Reshaping a Nanobody Against a Spo0E-like Protein

The starting design is a 126-residue nanobody that lies against the helices of its target, a Spo0E-like sporulation regulatory protein from Paenibacillaceae. Every structure and binding outcome here is computed, not measured.

Target sequence: MRREASRLTNELMHKYEKEKMKLNELGQESLGKGIPLAANETVLAQSRKVDELVTRFYVQKMAEREQGNR

Starting design: EVQLVESGGGLVQPGGSLRLSCAASGRTSGIILMAWYRQAPGKGRELVAGIDRGGRIYYADSVKGRFTISRDNAKNTLYLQMNSLRPEDTAVYYCVALRRTLGTSGGFVYTIPVYWGQGTLVTVSS

Predicted structure:
């Protein structure tokens, strides 16, 4: 139980970091080409994906800390 | 940049109800999760309930069926309806907002600052 929850949180953190790296690359490319962020749907879609991952991370982190002390 | 003000805490008997409110102001357009956390004496902070930008709702197991989170987007206000209160629900309740920020000045930066209210005390006691 605790080992499984910690493993899932680590996997989620890794995925978040990977998708955030992709977002940073897409965003830098957009700025370098002078494409406004609001007009770059690829960047906006990737940012929404990262938003979902970080939300899941905070919710999953709660489950792990419920039994621990702070 | 984001200000959160909680209200609605107080003293209530076991089995009673309270409704907490959290008014958000400032730069609220980038908020991706709003949540209630609580901290009981001698314990760490724990997530009680959350609602994300898409309307998905999360509850801690300890409050499922008794607490209801909701949001009025027109008023930028988060609510927590707390029913069937127990002494173990005694805590300082905090409103929390995760705000995603995309920095475009001088480069592209994705950050998620976290904002906390000052808390409202809920005491459940006979």
């Amino acid at each position: 139980m605790r080992r499984e929850a910690s493993r899932l949180t680590n996997e989620l953190m890794h995925k978040y970091e990977k998708e955030k790296m992709k977002l940073n690359e897409l965003g830098q490319e957009s700025l370098g080409k002078g494409i406004p962020l609001a007009a770059n749907e690829t960047v906006l879609a990737q940012s929404r994906k990262v938003d979902e991952l970080v939300t899941r991370f905070y919710v999953q982190k709660m489950a792990e800390r419920e039994q621990g002390n702070r | 940049e984001v200000q959160l003000v909680e209200s609605g805490g107080g003293l209530v008997q076991p089995g009673g109800s309270l409704r907490l409110s959290c008014a958000a102001s400032g730069r609220t357009s980038g908020i991706i999760l709003m949540a209630w956390y609580r901290q009981a004496p001698g314990k760490g902070r724990e997530l009680v309930a959350g609602i994300d930008r898409g309307g998905r709702i999360y509850y801690a197991d300890s409050v499922k069926g008794r607490f209801t989170i909701s949001r009025d987007n027109a008023k930028n206000t988060l609510y927590l309806q707390m029913n069937s209160l127990r002494p173990e629900d005694t805590a300082v309740y905090y409103c929390v907002a995760l705000r995603r920020t995309l920095g475009t000045s001088g480069g592209f930066v994705y950050t998620i600052p976290v904002y906390w209210g000052q808390g409202t005390l809920v005491t459940v006691s006979s």

Numbering runs sequentially along each chain, without an antibody scheme. In the binder's long CDR3 loop, Phe108 rests on a patch around target Leu23, Gly27 and Leu37, while Tyr110 hydrogen-bonds to target Asp51. That aspartate also forms salt bridges with binder Arg53 and Arg100. Nearby, binder Asp52 sits close to target Glu52, and binder Tyr58 leans on target Val59.

1. Problem: Does the binder's grip strengthen or weaken with valine in place of Tyr58, glutamine in place of Leu102 and phenylalanine in place of Val114? Solution: It weakens greatly, by this estimate. No reliable pose emerges. Leu102 and Val114 only graze the target, so losing the ring against target Val59 is a plausible cause, though the swaps cannot be separated.

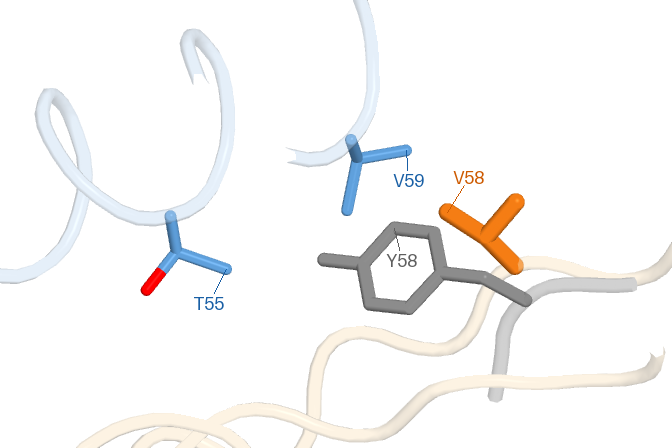
Valine (orange) in place of binder Tyr58 (gray), beside target Thr55 and Val59 (blue). Throughout, dashed lines are the polar contacts of just the one model drawn; only those that persist from model to model count as bonds in the text.

2. Problem: Does it help or hurt the binder to put serine in place of Arg100, tyrosine in place of Leu102 and phenylalanine in place of Gly107? Solution: It hurts predicted binding. Tyr102 gains packing against target Leu23, Leu37, Val43 and Ser47, while Phe107 finds no lasting partner. Ser100 gives up the salt bridge to target Asp51, which may outweigh the added packing.

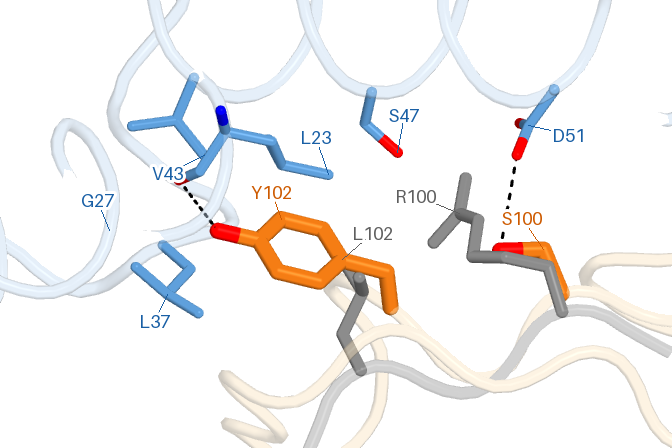
Tyrosine in place of Leu102 and serine in place of Arg100, with target Leu23, Leu37, Ser47 and Asp51.

3. Problem: How is recognition affected by serine in place of binder Asp52, serine in place of Arg100 and asparagine in place of Tyr110? Solution: Predicted recognition suffers badly. The binder cannot be placed with confidence. Arg100 and Tyr110 both hold target Asp51, so removing them together probably undermines that anchor.

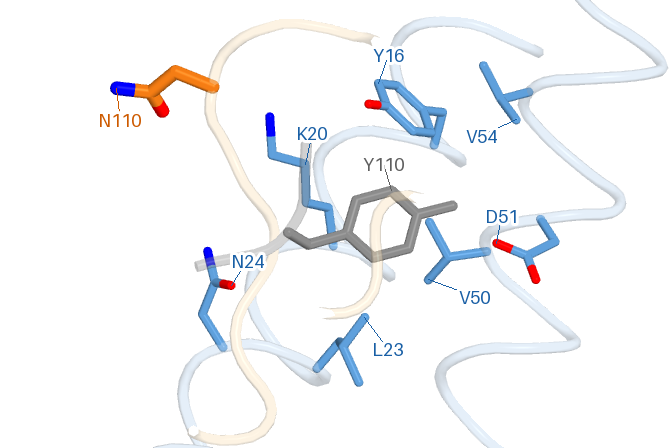
Asparagine in place of Tyr110, overlaid on the earlier pose near target Lys20, Leu23 and Asp51.

4. Problem: Would asparagine in place of binder Ile32, leucine in place of Phe108 and leucine in place of Ile112 raise or lower binding? Solution: Lower it sharply, the prediction says. No convincing complex forms. All the original side chains supply hydrophobic packing, and leucine may be too small to cover the target patch under Phe108.

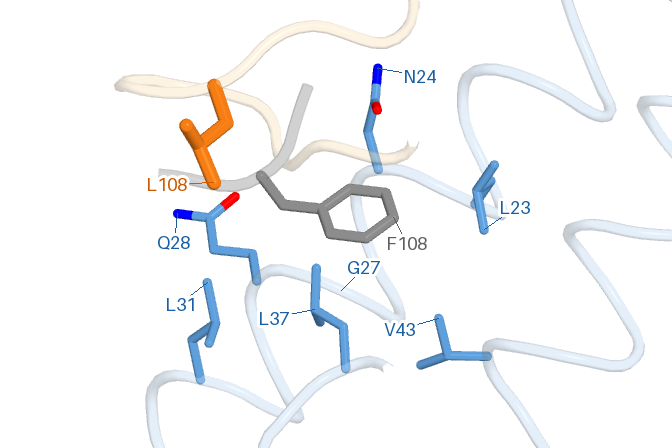
Leucine in place of Phe108, with target Leu23, Asn24, Gly27 and Leu37.

5. Problem: How does the binder compare after taking glycine in place of Met34, threonine in place of Gly106 and glutamate in place of Val114? Solution: It is predicted to bind far worse, so the start remains the working design. There is no dependable pose. The old contacts do not explain this, since only Val114 even brushes the target, at its Tyr58.

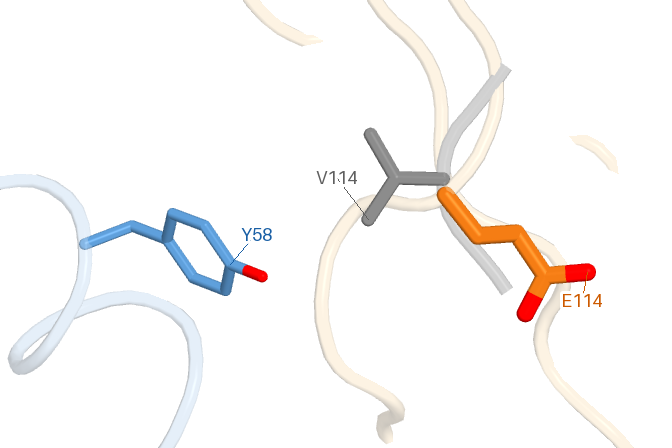
Glutamate in place of Val114, overlaid on the earlier pose beside target Tyr58.

6. Problem: Is binding strengthened, weakened or preserved by serine in place of binder Asp52 and glutamine in place of Val109? Solution: Strengthened, by this estimate, and both swaps enter the working design. Ser52 removes a negative charge beside target Glu52, while Gln109 makes no steady contact, so relief of repulsion is the likelier explanation. Binder Ile32 also gains target Thr55, and binder Leu33 and Tyr37 engage target Tyr58. Design 3 includes Ser52 too, but its other swaps may mask any benefit.

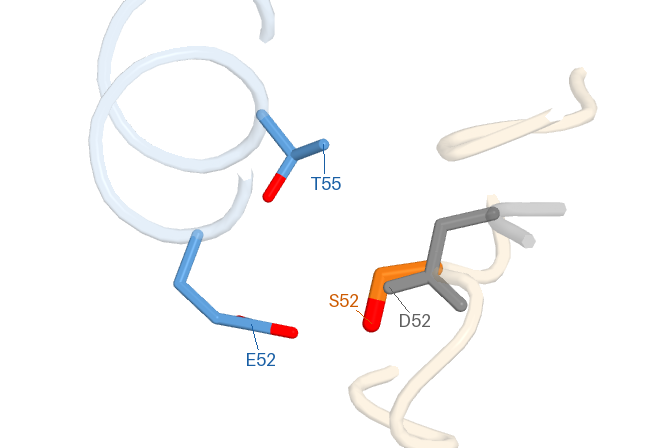
Serine in place of Asp52, beside target Glu52 and Thr55.

7. Problem: Do tryptophan in place of Leu98 and valine in place of Tyr110 help or hurt the binder? Solution: They hurt predicted binding severely. Trp98 keeps target Tyr58 and reaches Met62. Val110 still meets target Lys20 and Leu23 but loses Val50, Val54 and the hydrogen bonds to Asp51. A short, nonpolar side chain seems a poor substitute here.

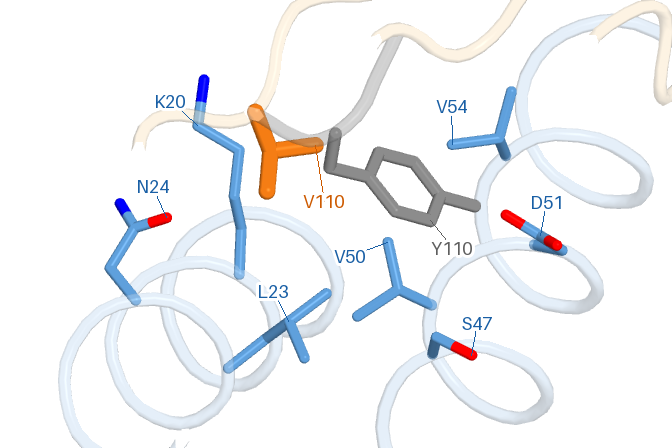
Valine in place of Tyr110, with target Lys20, Leu23, Val50 and Asp51.

8. Problem: What happens to recognition with asparagine in place of binder Leu102 and tyrosine in place of Phe108? Solution: Modelled recognition suffers. Tyr108 keeps most of the old packing and makes a backbone hydrogen bond to target Gln28, but Asn102 only skims target Ser47. Binder Tyr37 also loses its hydrogen bond to target Tyr58. Both swaps add polarity where greasy side chains may fit better.

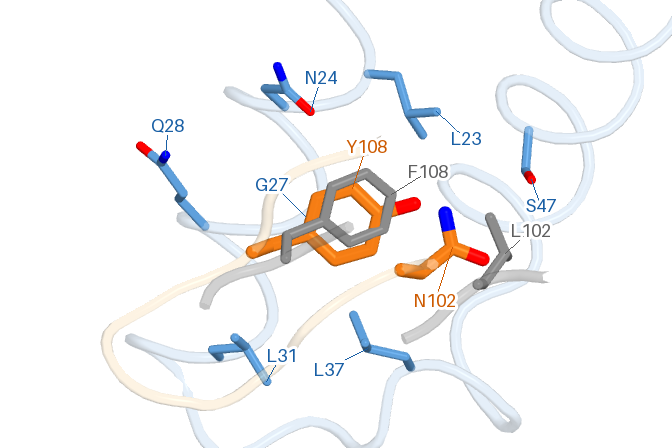
Tyrosine in place of Phe108 and asparagine in place of Leu102, with target Leu23, Gln28, Leu37 and Ser47.

9. Problem: Should threonine in place of binder Tyr58 and tryptophan in place of Thr104 raise or lower binding? Solution: They are expected to lower it. Trp104 adds target Gly27 and Gln28 to the contacts with Leu31 and Leu37, and Thr58 still meets target Val59. However, binder Leu33 and Tyr37 let go of the target's own Tyr58, suggesting that gains at one end of the interface cost more at the other.

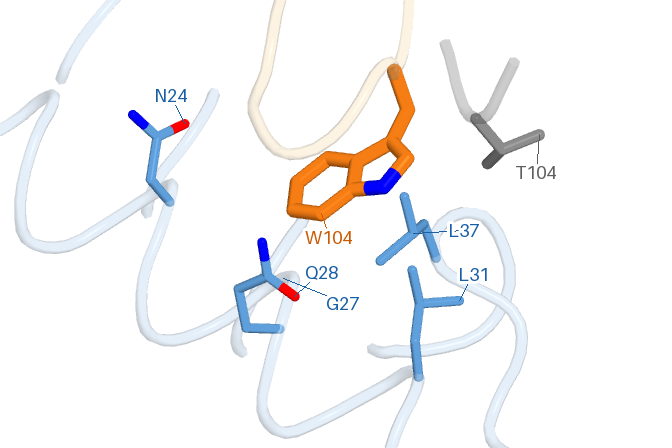
Tryptophan in place of Thr104, with target Gly27, Gln28, Leu31 and Leu37.

10. Problem: With arginine in place of Tyr58 and leucine in place of Arg100, how does the binder compare with the working design? Solution: Its computed binding is much worse. No trustworthy pose appears. Leucine cannot reproduce the salt bridge to target Asp51 or the hydrogen bond to Ser47, and the new arginine might be repelled by target Arg56.

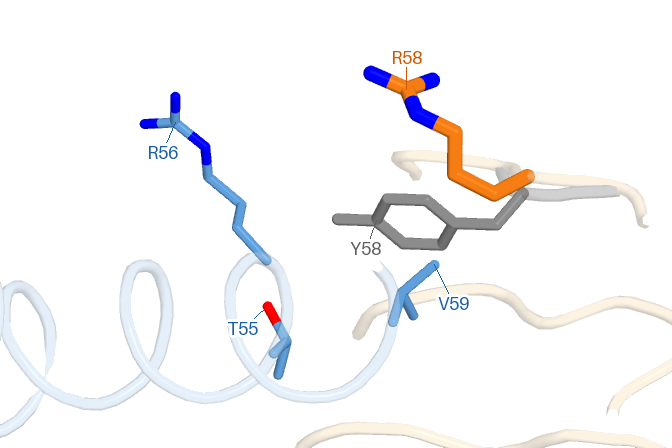
Arginine in place of binder Tyr58, overlaid on the earlier pose near target Thr55, Arg56 and Val59.

11. Problem: What is the best estimate for phenylalanine in place of binder Leu102, isoleucine in place of Thr104 and valine in place of Ile112? Solution: Predicted binding strengthens, and this becomes the working design. Phe102 and Val112 keep target Ser47 and Val54 respectively, while Ile104 loses steady contact. Binder Tyr110 gains target Tyr16 and a backbone hydrogen bond to Asn24, but the contacts that binder Ile32, Leu33 and Tyr37 gain in design 6 lapse. These mixed changes do not clearly explain the improvement.

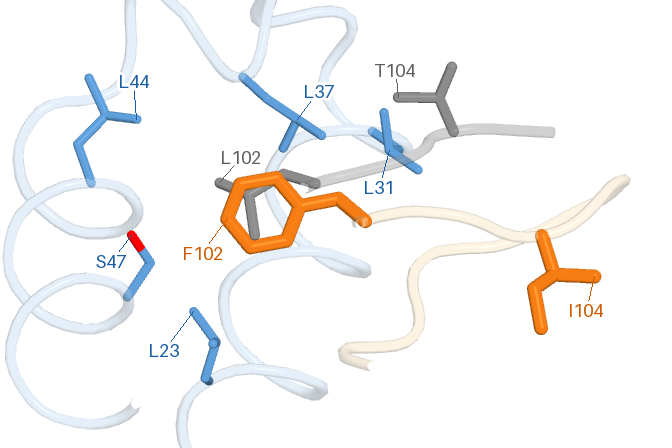
Phenylalanine in place of Leu102 and isoleucine in place of Thr104, with target Leu31, Leu37 and Ser47.

12. Problem: Is the binder helped or hurt by leucine in place of Ile32, phenylalanine in place of Arg100 and isoleucine in place of Val112? Solution: Hurt, and heavily, according to the prediction. Its placement becomes uncertain. Ile112 merely restores the starting residue, so suspicion falls on the other swaps, both facing target Asp51, and especially on the loss of arginine's charge.

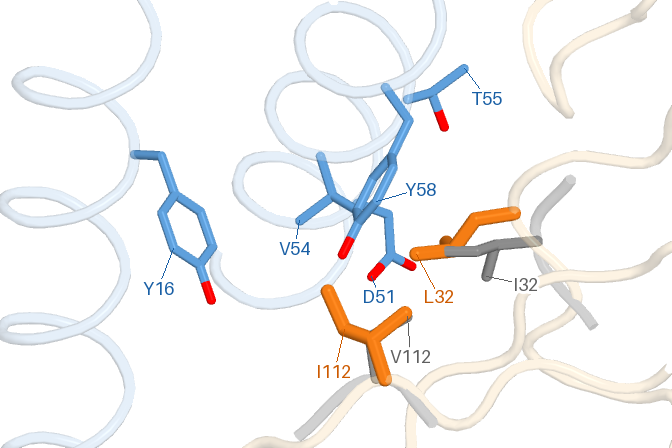
Leucine in place of Ile32 and isoleucine in place of Val112, with target Asp51, Val54 and Thr55.

13. Problem: How does recognition respond to tyrosine in place of binder Gly107, lysine in place of Gln109 and phenylalanine in place of Tyr110? Solution: Computed recognition suffers greatly. Positions 107 and 109 make only glancing contact before and after. Phe110 retains target Tyr16, Lys20, Leu23 and Val50 but loses its hold on Asp51. That points to the missing hydroxyl, without isolating it.

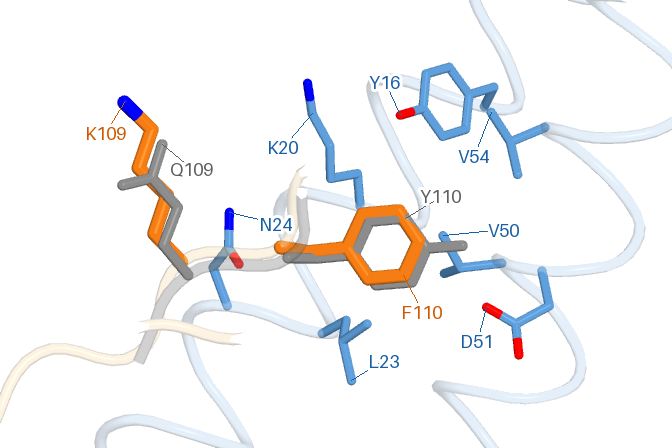
Phenylalanine in place of Tyr110 and lysine in place of Gln109, with target Lys20, Asn24 and Asp51.

14. Problem: Would binding rise or fall with glutamine in place of binder Ile32, glycine in place of Arg53 and tryptophan in place of Phe108? Solution: It is expected to fall steeply. No credible pose results. Glycine cannot form the salt bridge to target Asp51, and tryptophan may be too bulky for the patch around target Gly27.

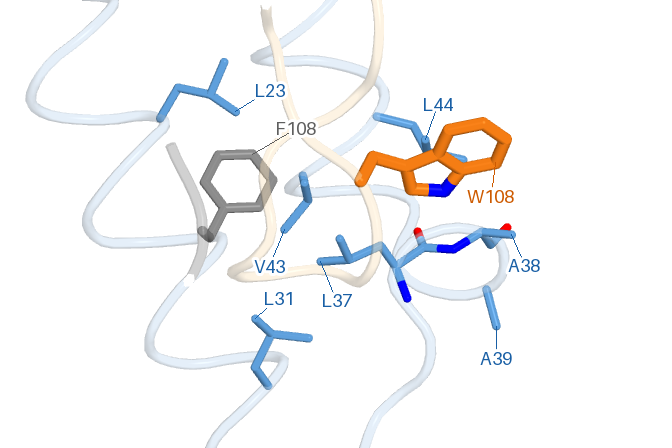
Tryptophan in place of Phe108, overlaid on the earlier pose near target Leu23, Leu31, Leu37 and Val43.

15. Problem: How does the binder fare with leucine in place of Tyr58 and tryptophan in place of Tyr110? Solution: It is modelled to bind far worse than the working design. The complex has no reliable arrangement. Tryptophan is aromatic but lacks the hydroxyl that suits target Asp51, and leucine may cover target Thr55 and Val59 less well.

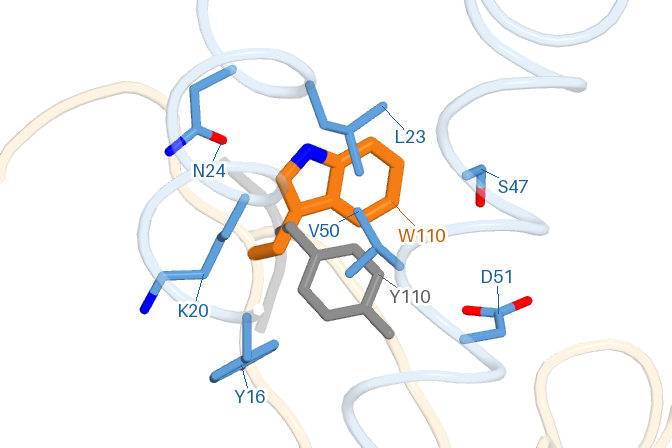
Tryptophan in place of Tyr110, with target Tyr16, Lys20, Val50 and Asp51.

16. Problem: Does binding strengthen or weaken with aspartate in place of binder Gly103, aspartate in place of Pro113 and glutamate in place of Val114? Solution: It strengthens, by this estimate, and the swaps are kept. Glu114 adds a hydrogen bond to target Tyr58 while still resting against it, and neither aspartate makes lasting contact. Binder Ser52 gains a hydrogen bond to target Glu52, and binder Ile32 and Leu33 regain target Thr55 and Tyr58 respectively. Glu114 also appears in design 5, so that result may reflect its companion swaps or the different background.

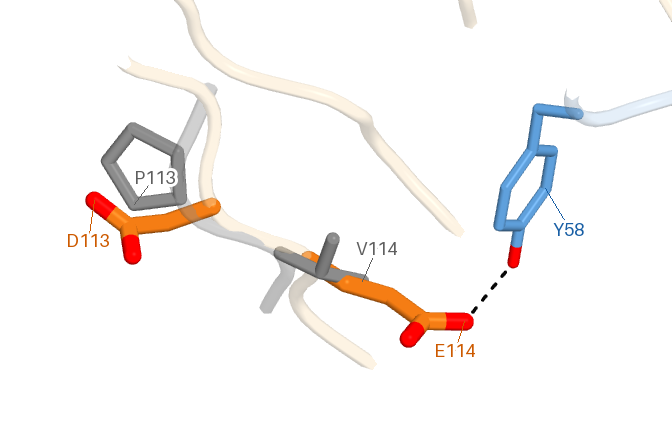
Glutamate in place of Val114 and aspartate in place of Pro113, with target Tyr58.

Design 16 is the best overall, with a confidently modelled interface and far better predicted binding than the start. It combines the swaps from designs 6, 11 and 16.

Final design: EVQLVESGGGLVQPGGSLRLSCAASGRTSGIILMAWYRQAPGKGRELVAGISRGGRIYYADSVKGRFTISRDNAKNTLYLQMNSLRPEDTAVYYCVALRRTFDISGGFQYTVDEYWGQGTLVTVSS

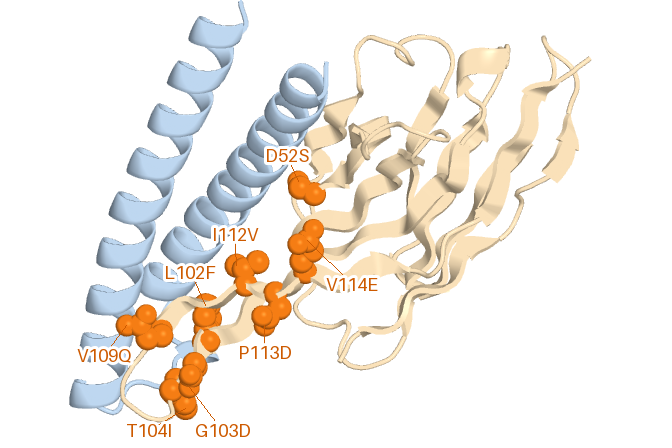
The final complex, with the target pale blue, the binder pale orange and side chains that differ from the start as orange spheres.

What does this target want? Every design changes several residues, so preferences at single positions are inferences. Above all, the predictions favor surrounding target Asp51 with positive charge from binder Arg53 and Arg100 and a hydroxyl from Tyr110, whose ring also lies against target Lys20, Leu23 and Val50. They favor phenylalanine at binder 108 for the patch around target Leu23 and Leu37, tyrosine at binder 58 over target Val59, and hydrophobic side chains at binder 32, 102 and 112.

The predictions also favor a small, neutral hydrogen-bonding residue at binder 52, facing target Glu52, and accommodate glutamate at binder 114, facing target Tyr58. They argue against removing the arginines or the Tyr110 hydroxyl, resizing the rings at binder 108 and 110, or adding bulk at the expense of existing polar contacts.